# Side-chain swaps in a minibinder against a nucleotide pyrophosphohydrolase

The target is a nucleotide pyrophosphohydrolase from Clostridium.

Target sequence: MEQKLEALETAKNYIDNLKEGIDNIYNYISEGKENIALSLIPDFAEGIEWLSQILVLTKDVHKKDLNMDKLNDILNEVVEAIENEDYILVGDLFKYEIYETLDELQQNI

Starting binder: SARQLAIMFLRLYFAANGLRYRGGVDQEALSRLLARYVERVEEAEDASDEELQEIVDEFREELEELASQ

The two are predicted to dock like this:
């Protein structure tokens, strides 16, 4: 119980790091440095993997039902945008969809 | 590089689908699958873009099978 609550608090604080990563990705795309922005995505994805694992392991102590489906759907849209080389859309998905979804998760932890 | 791009897609597909909050999925098997495909891409020094895409597509198929249990 206490260990799970600490892990959940760590995950809540880690979302700030993910938000910072989003800002970096968005800013590089806005500067026309798409290759640099894309190079940051694997580390961001690892952070999401870690967050997801923590949320699964702590499910029995959540105050509200937390839902990763919205985030998963947006990430699939990012994959599609990259395949289409629509880097403006990639940046917008990160800054305005993923960011807001993570903020909602953070508020509900 | 094409290999770095392929690794990015592996990581994104995994993040989007393989470590779902829902539970009930064999998380260790999913992590081993990702690790095997990352290594396969890293070792494919002379692979064409098409060959790398095939590796990514194979990963996606296996990931979906494991994640949909």
């Amino acid at each position: 119980m206490e260990q799970k609550l600490e892990a959940l608090e760590t995950a809540k604080n880690y979302i700030d790091n993910l938000k910072e990563g989003i800002d970096n990705i968005y800013n590089y795309i806005s500067e026309g440095k798409e290759n640099i922005a894309l190079s940051l995505i694997p580390d961001f994805a690892e952070g999401i993997e870690w967050l997801s694992q923590i949320l699964v392991l702590t499910k029995d102590v959540h105050k509200k039902d937390l839902n990763m489906d919205k985030l998963n759907d947006i990430l699939n849209e990012v994959v599609e945008a990259i395949e289409n080389e629509d880097y403006i859309l990639v940046g917008d998905l990160f800054k305005y969809e993923i960011y807001e979804t993570l903020d909602e998760l953070q508020q509900n932890i | 590089s094409a290999r770095q791009l392929a690794i990015m897609f592996l990581r994104l597909y995994f993040a989007a689908n393989g470590l779902r909050y829902r539970g009930g999925v064999d998380q260790e098997a999913l992590s081993r699958l990702l690790a095997r495909y990352v290594e396969r891409v890293e070792e494919a020094e002379d692979a064409s873009d098409e060959e790398l895409q095939e590796i990514v597509d194979e990963f996606r198929e296996e990931l979906e099978e494991l994640a949909s249990q």

Every structure and outcome here is a computational prediction, and none comes from an experiment.

## Trial 1: F9K and R11H

In the starting binder, our first baseline, F9 rests against target V79, I82 and E83, and R11 touches target P42. The variant is a poorer predicted binder.

K9 forms a salt bridge with E83 but leaves V79 and I82, while H11 adds target E46. Binder R22 also loses its salt bridge to target D69. These losses may outweigh the gains.

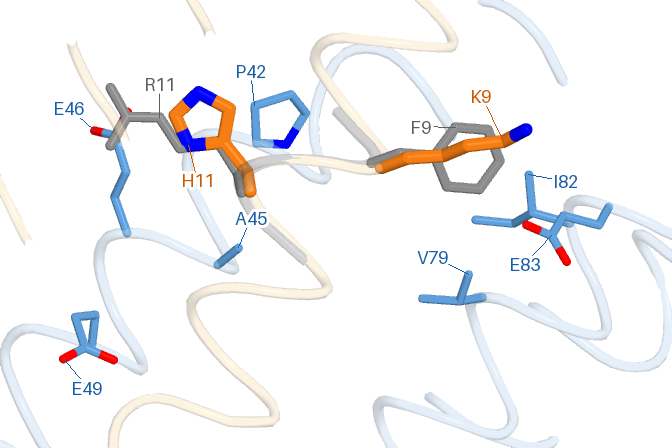
R11H and F9K near target P42, E46, V79 and E83, with old side chains gray, new ones orange and target residues blue. In every panel, a dashed line is a polar contact in that particular model; the description keeps to bonds found in a majority of the models.

## Trial 2: L12D, F14L and L19D

Binder L12 lies against target I41 and V79, F14 meets target E49, and loop residue L19 has no steady partner. By the score, this variant is far inferior.

No reliable pose emerges. Putting a charged aspartate against hydrophobic side chains is a plausible cause, though the other swaps may contribute.

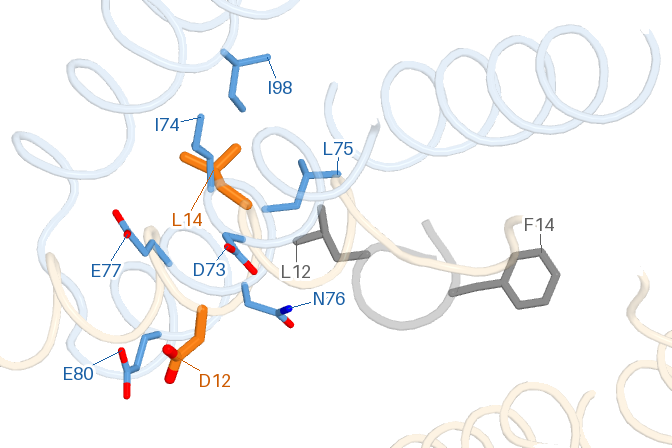
L12D and F14L, with the variant laid onto the baseline's pose, near target I74, L75, N76 and E77.

## Trial 3: F9K and L19V

Binder F9, which covers target V79, I82 and E83, again becomes lysine, now alongside a valine in the loop. The result is a far poorer predicted binder.

Its placement on the target is uncertain, so contacts cannot explain the drop.

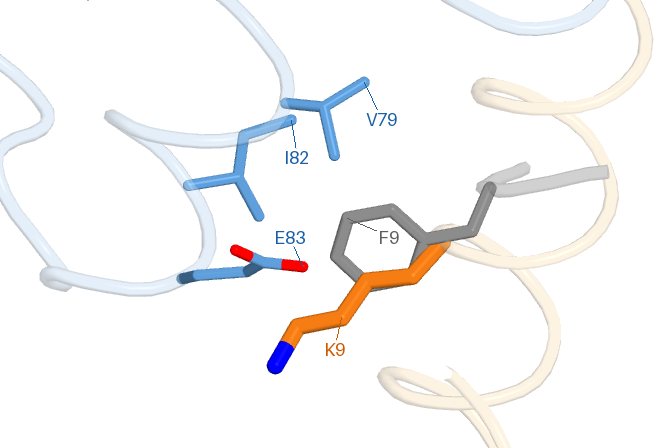
F9K beside target V79, I82 and E83.

## Trial 4: M8W and L19T

M8, on the binder's first helix, sits among target L38, I41, P42 and I82, while L19 makes no lasting contact. This pair of swaps proves far inferior by the score.

The binder finds no dependable position. A rigid tryptophan may be too bulky for a site that accommodates flexible methionine.

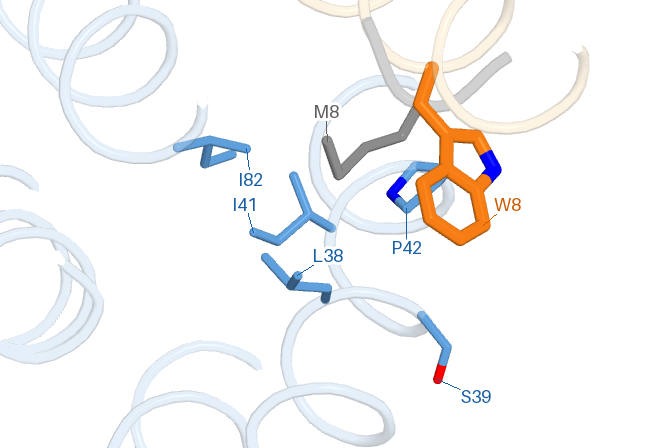
M8W among target L38, I41, P42 and I82.

## Trial 5: M8I and N17S

Isoleucine replaces binder M8 in the same hydrophobic patch, and serine replaces loop residue N17, which hydrogen-bonds to target N76. Predicted binding is far poorer.

The pose is unresolved. Branching close to the backbone may fit badly at position 8, and serine may be too short to reach N76.

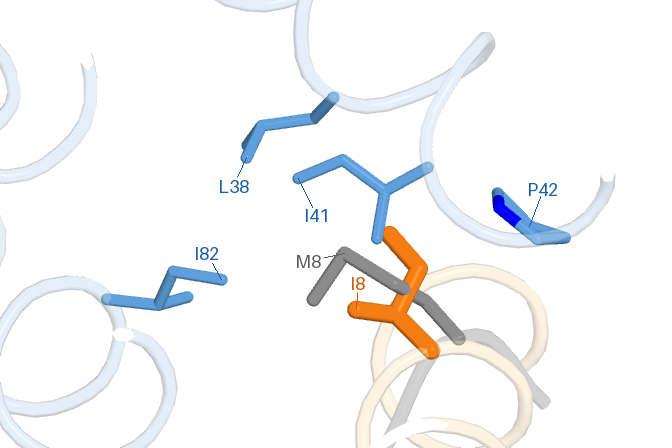
M8I with target L38, I41, P42 and I82.

## Trial 6: M8W and L19N

Tryptophan again replaces binder M8 beside target I41 and P42, this time with asparagine for the unengaged L19. The score rates the variant far inferior.

Again there is no trustworthy pose. The same result with two different residues at 19 casts suspicion on tryptophan, although both variants also remove the leucine.

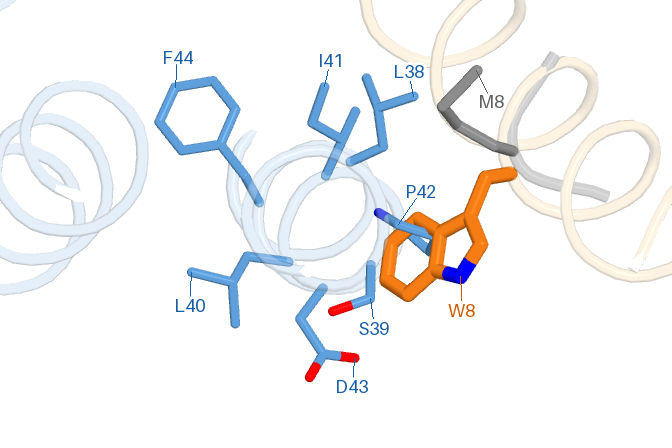
M8W, with the variant laid onto the baseline's pose, near target L38, I41, P42 and F44.

## Trial 7: R11H and L19V

Binder R11 contacts target P42, whereas L19 has no regular partner. Swapping both gives a poorer predicted binder.

H11 touches target P42 and E46, and V19 stays unengaged. The cost may lie elsewhere, since binder M8 loses target L38 and binder R22 loses its salt bridge to target D69.

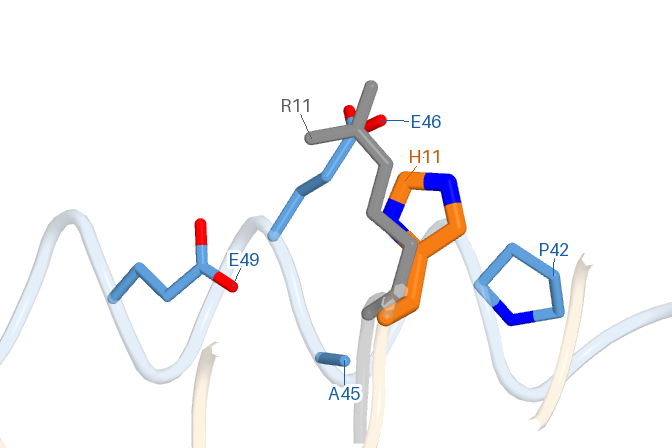
R11H near target P42, A45, E46 and E49.

## Trial 8: F9K, R11Y and Y21H

Binder F9 and R11 meet the target around V79 and P42 respectively, and loop residue Y21 lies against target L55, V56, L66 and M68. The combination is inferior by the score.

The binder adopts a different pose. K9 moves to P42, Y11 has no steady contact, and H21 hydrogen-bonds to target S52 while keeping V56 and M68. Reduced hydrophobic contact may explain the decline.

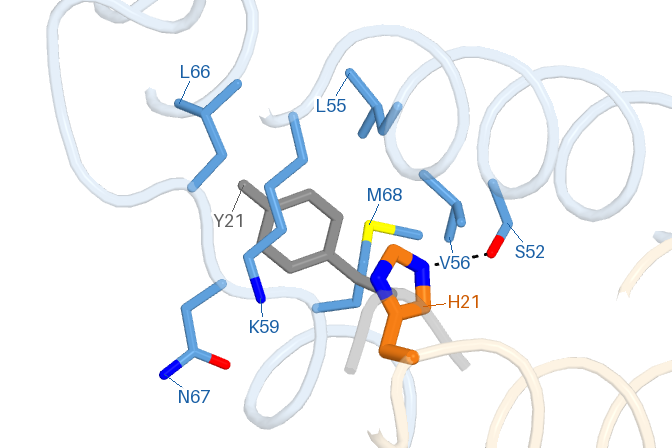
Y21H near target S52, L55, V56 and M68.

## Trial 9: A15R and R20K

Binder A15 fits against target A45 and I48, and R20 in the loop only grazes target V56. This variant is a far poorer predicted binder.

It cannot be placed with confidence. R20K preserves charge, so the likelier problem is a long arginine where only a methyl group sat.

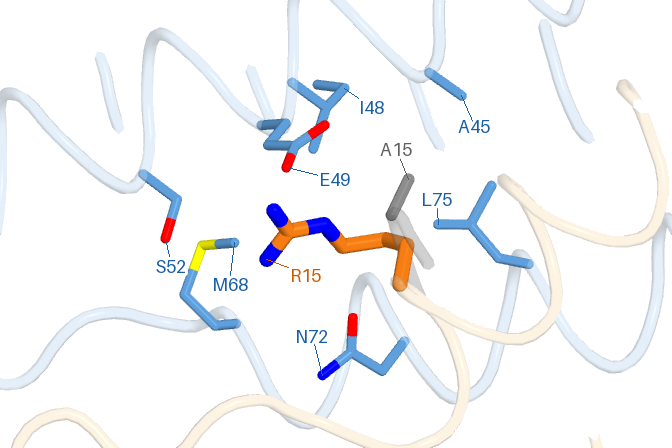
A15R among target A45, I48, E49 and L75.

## Trial 10: A15L, L19S and Y21W

These swaps enlarge binder A15, next to target A45 and I48, and Y21, on the patch around target V56, while making the unengaged L19 polar. By the score, the result is far inferior.

No clear pose is found. Crowding at position 15 would agree with trial 9, but the loop swaps could also matter.

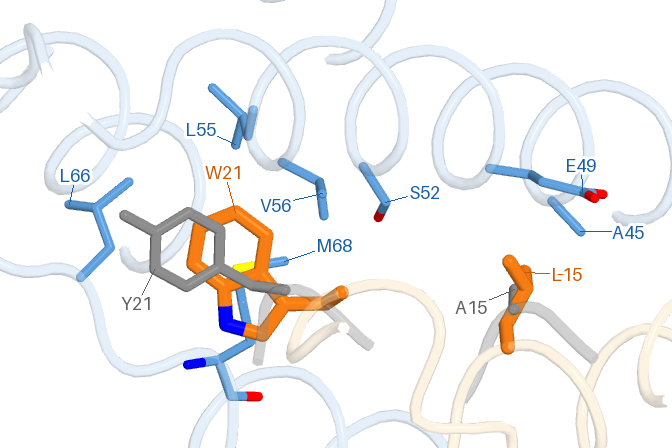
Y21W and A15L near target A45, E49, V56 and M68.

## Trial 11: L5R, M8A and R11H

On the binder's first helix, L5 has no steady contact, M8 touches target L38, I41, P42 and I82, and R11 touches P42. The variant is a far better predicted binder, and all three swaps enter the baseline.

R5 lies along target L38, I82, E85 and Y87 and forms a salt bridge with E85. A8 touches only I41, and H11 keeps P42. Binder S1 and Q4 gain hydrogen bonds with target N35, although some contacts go, including the hydrogen bond from binder Y13 to target E83.

Arginine suits this site because its hydrocarbon stem can cover nonpolar groups while its tip pairs with an acid. Alanine may let the start of the helix settle closer. H11 also appears in two losing variants, which points toward the other swaps without isolating either.

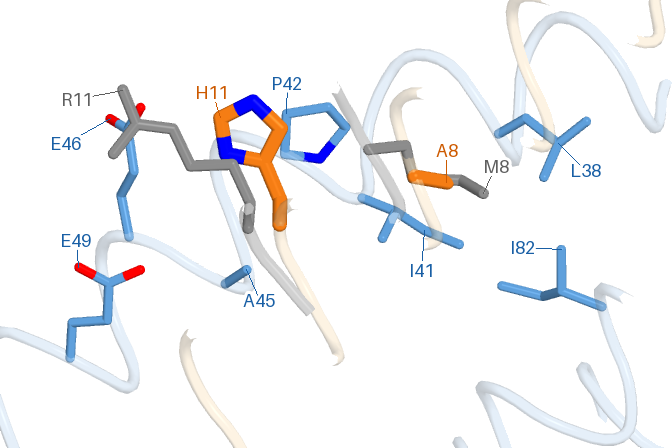
M8A and R11H near target L38, I41, P42 and E46.

## Trial 12: F14K and D49E

Binder F14 leans on target E49, while binder D49, on the third helix, has no steady contact. Against the new baseline, this variant is inferior by the score.

Lysine might be expected to pair with target E49, but the pose changes and K14 meets target N72, L75 and N76. The new glutamate stays unengaged. The aromatic ring may help hold the baseline's orientation.

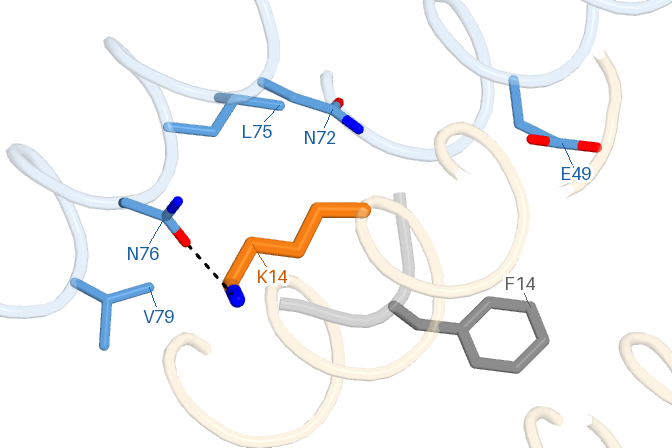
F14K with target E49, N72, L75 and N76.

## Trial 13: F14K and L19V

Lysine again replaces binder F14 beside target E49, now with valine for the unengaged L19. Predicted binding is again poorer.

The binder shifts, and K14 once more hydrogen-bonds to target N76 and, through its backbone, N72. Seeing this with two different companion swaps implicates F14K.

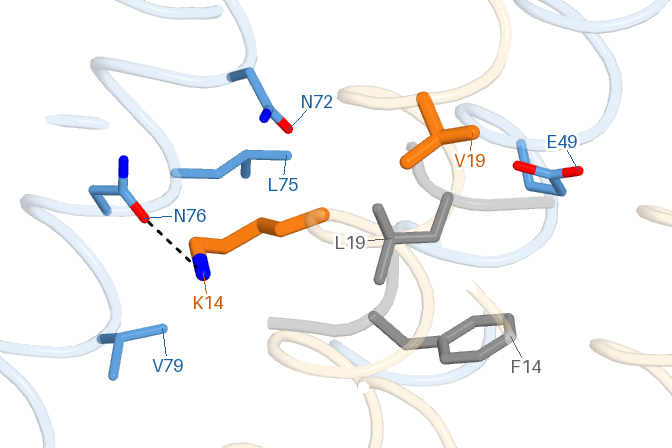
F14K and L19V with target E49, N72, L75 and N76.

## Trial 14: A8L and F9M

Binder A8 touches target I41, and F9 touches target V79 and E83. With both swapped, the design is far inferior by the score.

L8 reaches target L38, I41, P42 and I82, as methionine did, and M9 adds I82. However, binder S1 and Q4 lose their hydrogen bonds to target N35. Bulk at position 8 may prop the helix end away, so extra local contact need not improve the whole interface.

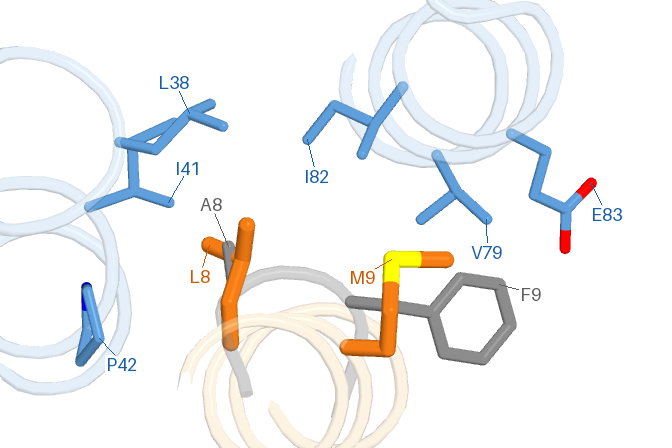
A8L and F9M among target L38, I41, V79 and I82.

## Trial 15: R5I, H11Y and L12M

Binder R5 covers target L38, I82 and Y87 and pairs with E85. H11 touches target P42, and L12 meets target I41, V78 and V79. The swaps yield a poorer predicted binder.

I5 loses the salt bridge, L38 and Y87. Y11 adds target E46, and M12 trades I41 for target L75 and F94. Losing arginine's reach and charge is a reasonable but unproven explanation.

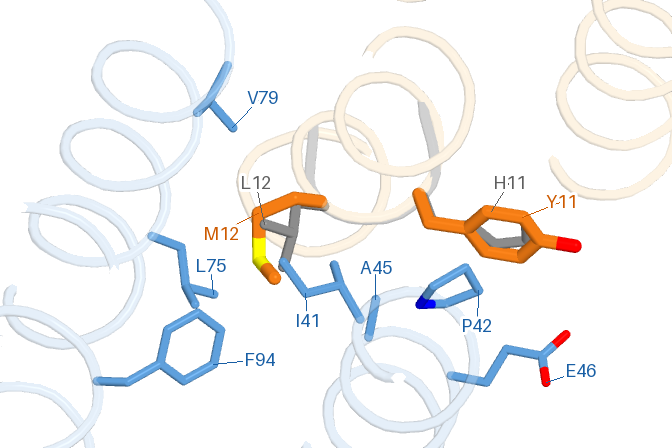
L12M and H11Y near target I41, P42, E46, L75 and F94.

## Trial 16: F9L, H11Y and Y13W

Binder F9 and Y13 share target V79, F9 also meets target E83, and H11 rests on target P42. The score places this variant as far inferior.

In a changed pose, L9 takes over P42, W13 lies on target A45, E46 and E49, and Y11 loses steady contact. Reshaping both residues over V79 may favor this less suitable arrangement.

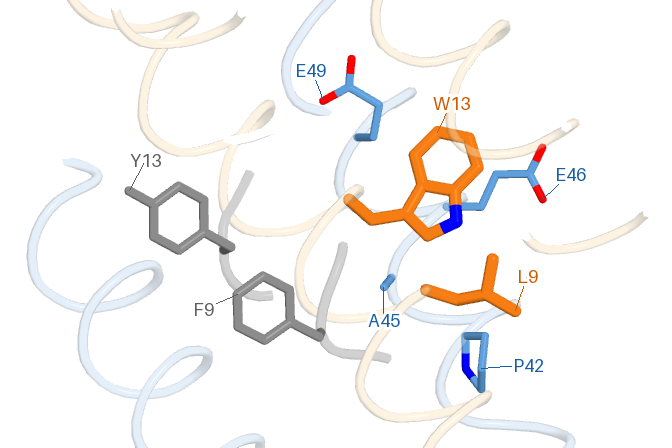
Y13W and F9L, with the old binder laid onto the new pose, near target P42, A45, E46 and E49.

## Trial 17: Y13L, A15W and Y21S

In the baseline, binder Y13 touches target V79, A15 touches target A45 and E49, and Y21 touches target Q53. This set makes a poorer predicted binder.

The binder repositions, putting L13 against target A45, I48, E49 and L75. W15 has no stable partner, and S21 only brushes target D69. Tryptophan probably cannot fit alanine's space, in keeping with the other enlargements there.

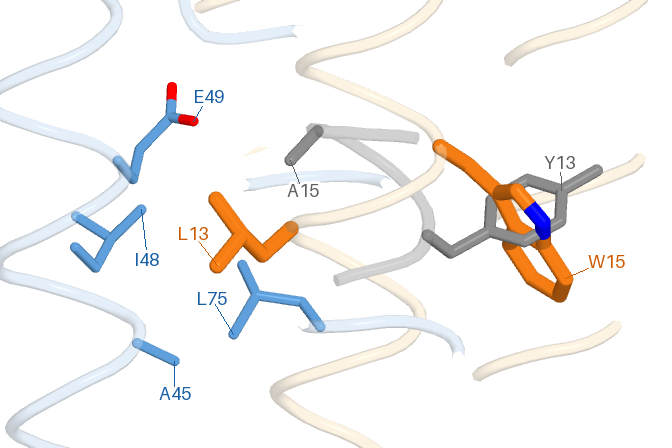
Y13L and A15W, with the old binder laid onto the new pose, near target A45, I48, E49 and L75.

## Trial 18: F9K and Y13L

Binder F9 contacts target V79 and E83, and Y13 also contacts V79. The variant is superior by the score, and both swaps are kept.

K9 lies along target V79, I82 and E83, and L13 retains V79. Binder H11 gains target E46 and binder Q53 gains E83, while binder Q4 loses some packing and N17 loses its hydrogen bond to target N76.

Lysine's stem may stand in for the ring while bringing positive charge near an acidic surface. F9K also occurs in three losing variants, so any benefit probably depends on Y13L or the swaps from trial 11.

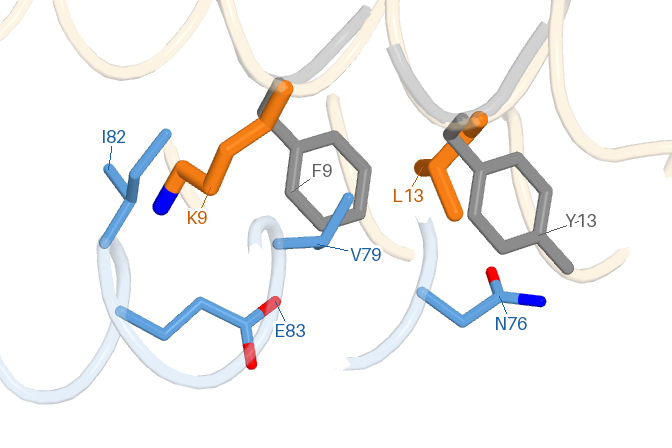
F9K and Y13L near target N76, V79, I82 and E83.

## The design with L5R, M8A, F9K, R11H and Y13L

The trial 18 design is the best overall and a far better predicted binder than the start.

Final sequence: SARQRAIAKLHLLFAANGLRYRGGVDQEALSRLLARYVERVEEAEDASDEELQEIVDEFREELEELASQ

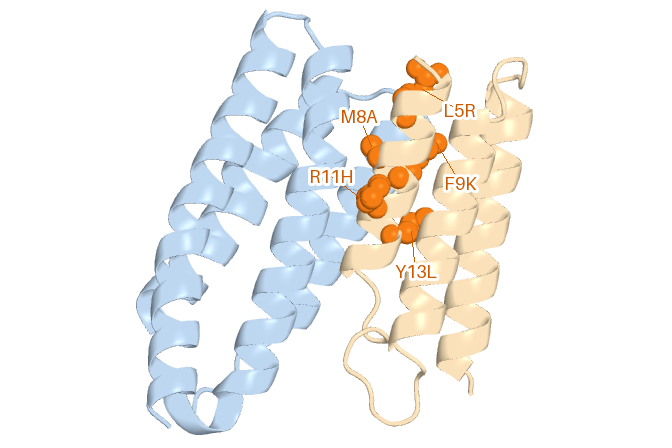
The whole final complex, with the target pale blue, the binder pale orange and side chains that differ from the start as orange spheres.

## What this target wants from a binder

The predictions favor an interface carried by the binder's first helix, with small side chains at 8 and 15 and a hydrophobic leucine at 12 against target I41, V78 and V79. At the flanks they favor leucine at 13 on target V79 and phenylalanine at 14 on target E49. Histidine at 11 is accommodated by target P42 and E46, with no demonstrated benefit of its own.

Long, positive side chains at binder positions 5 and 9 appear to suit the edge where target I82 meets E83 and E85. In the final model, binder S1 and Q4 hydrogen-bond with target N35, and binder Q53 and R60 engage target E83 from the third helix.

The predictions argue against bulk at 8 or 15, aspartate at 12 and lysine at 14, and no variant that replaces binder L19 improves. Because every trial combines swaps, these preferences are best supported as a set.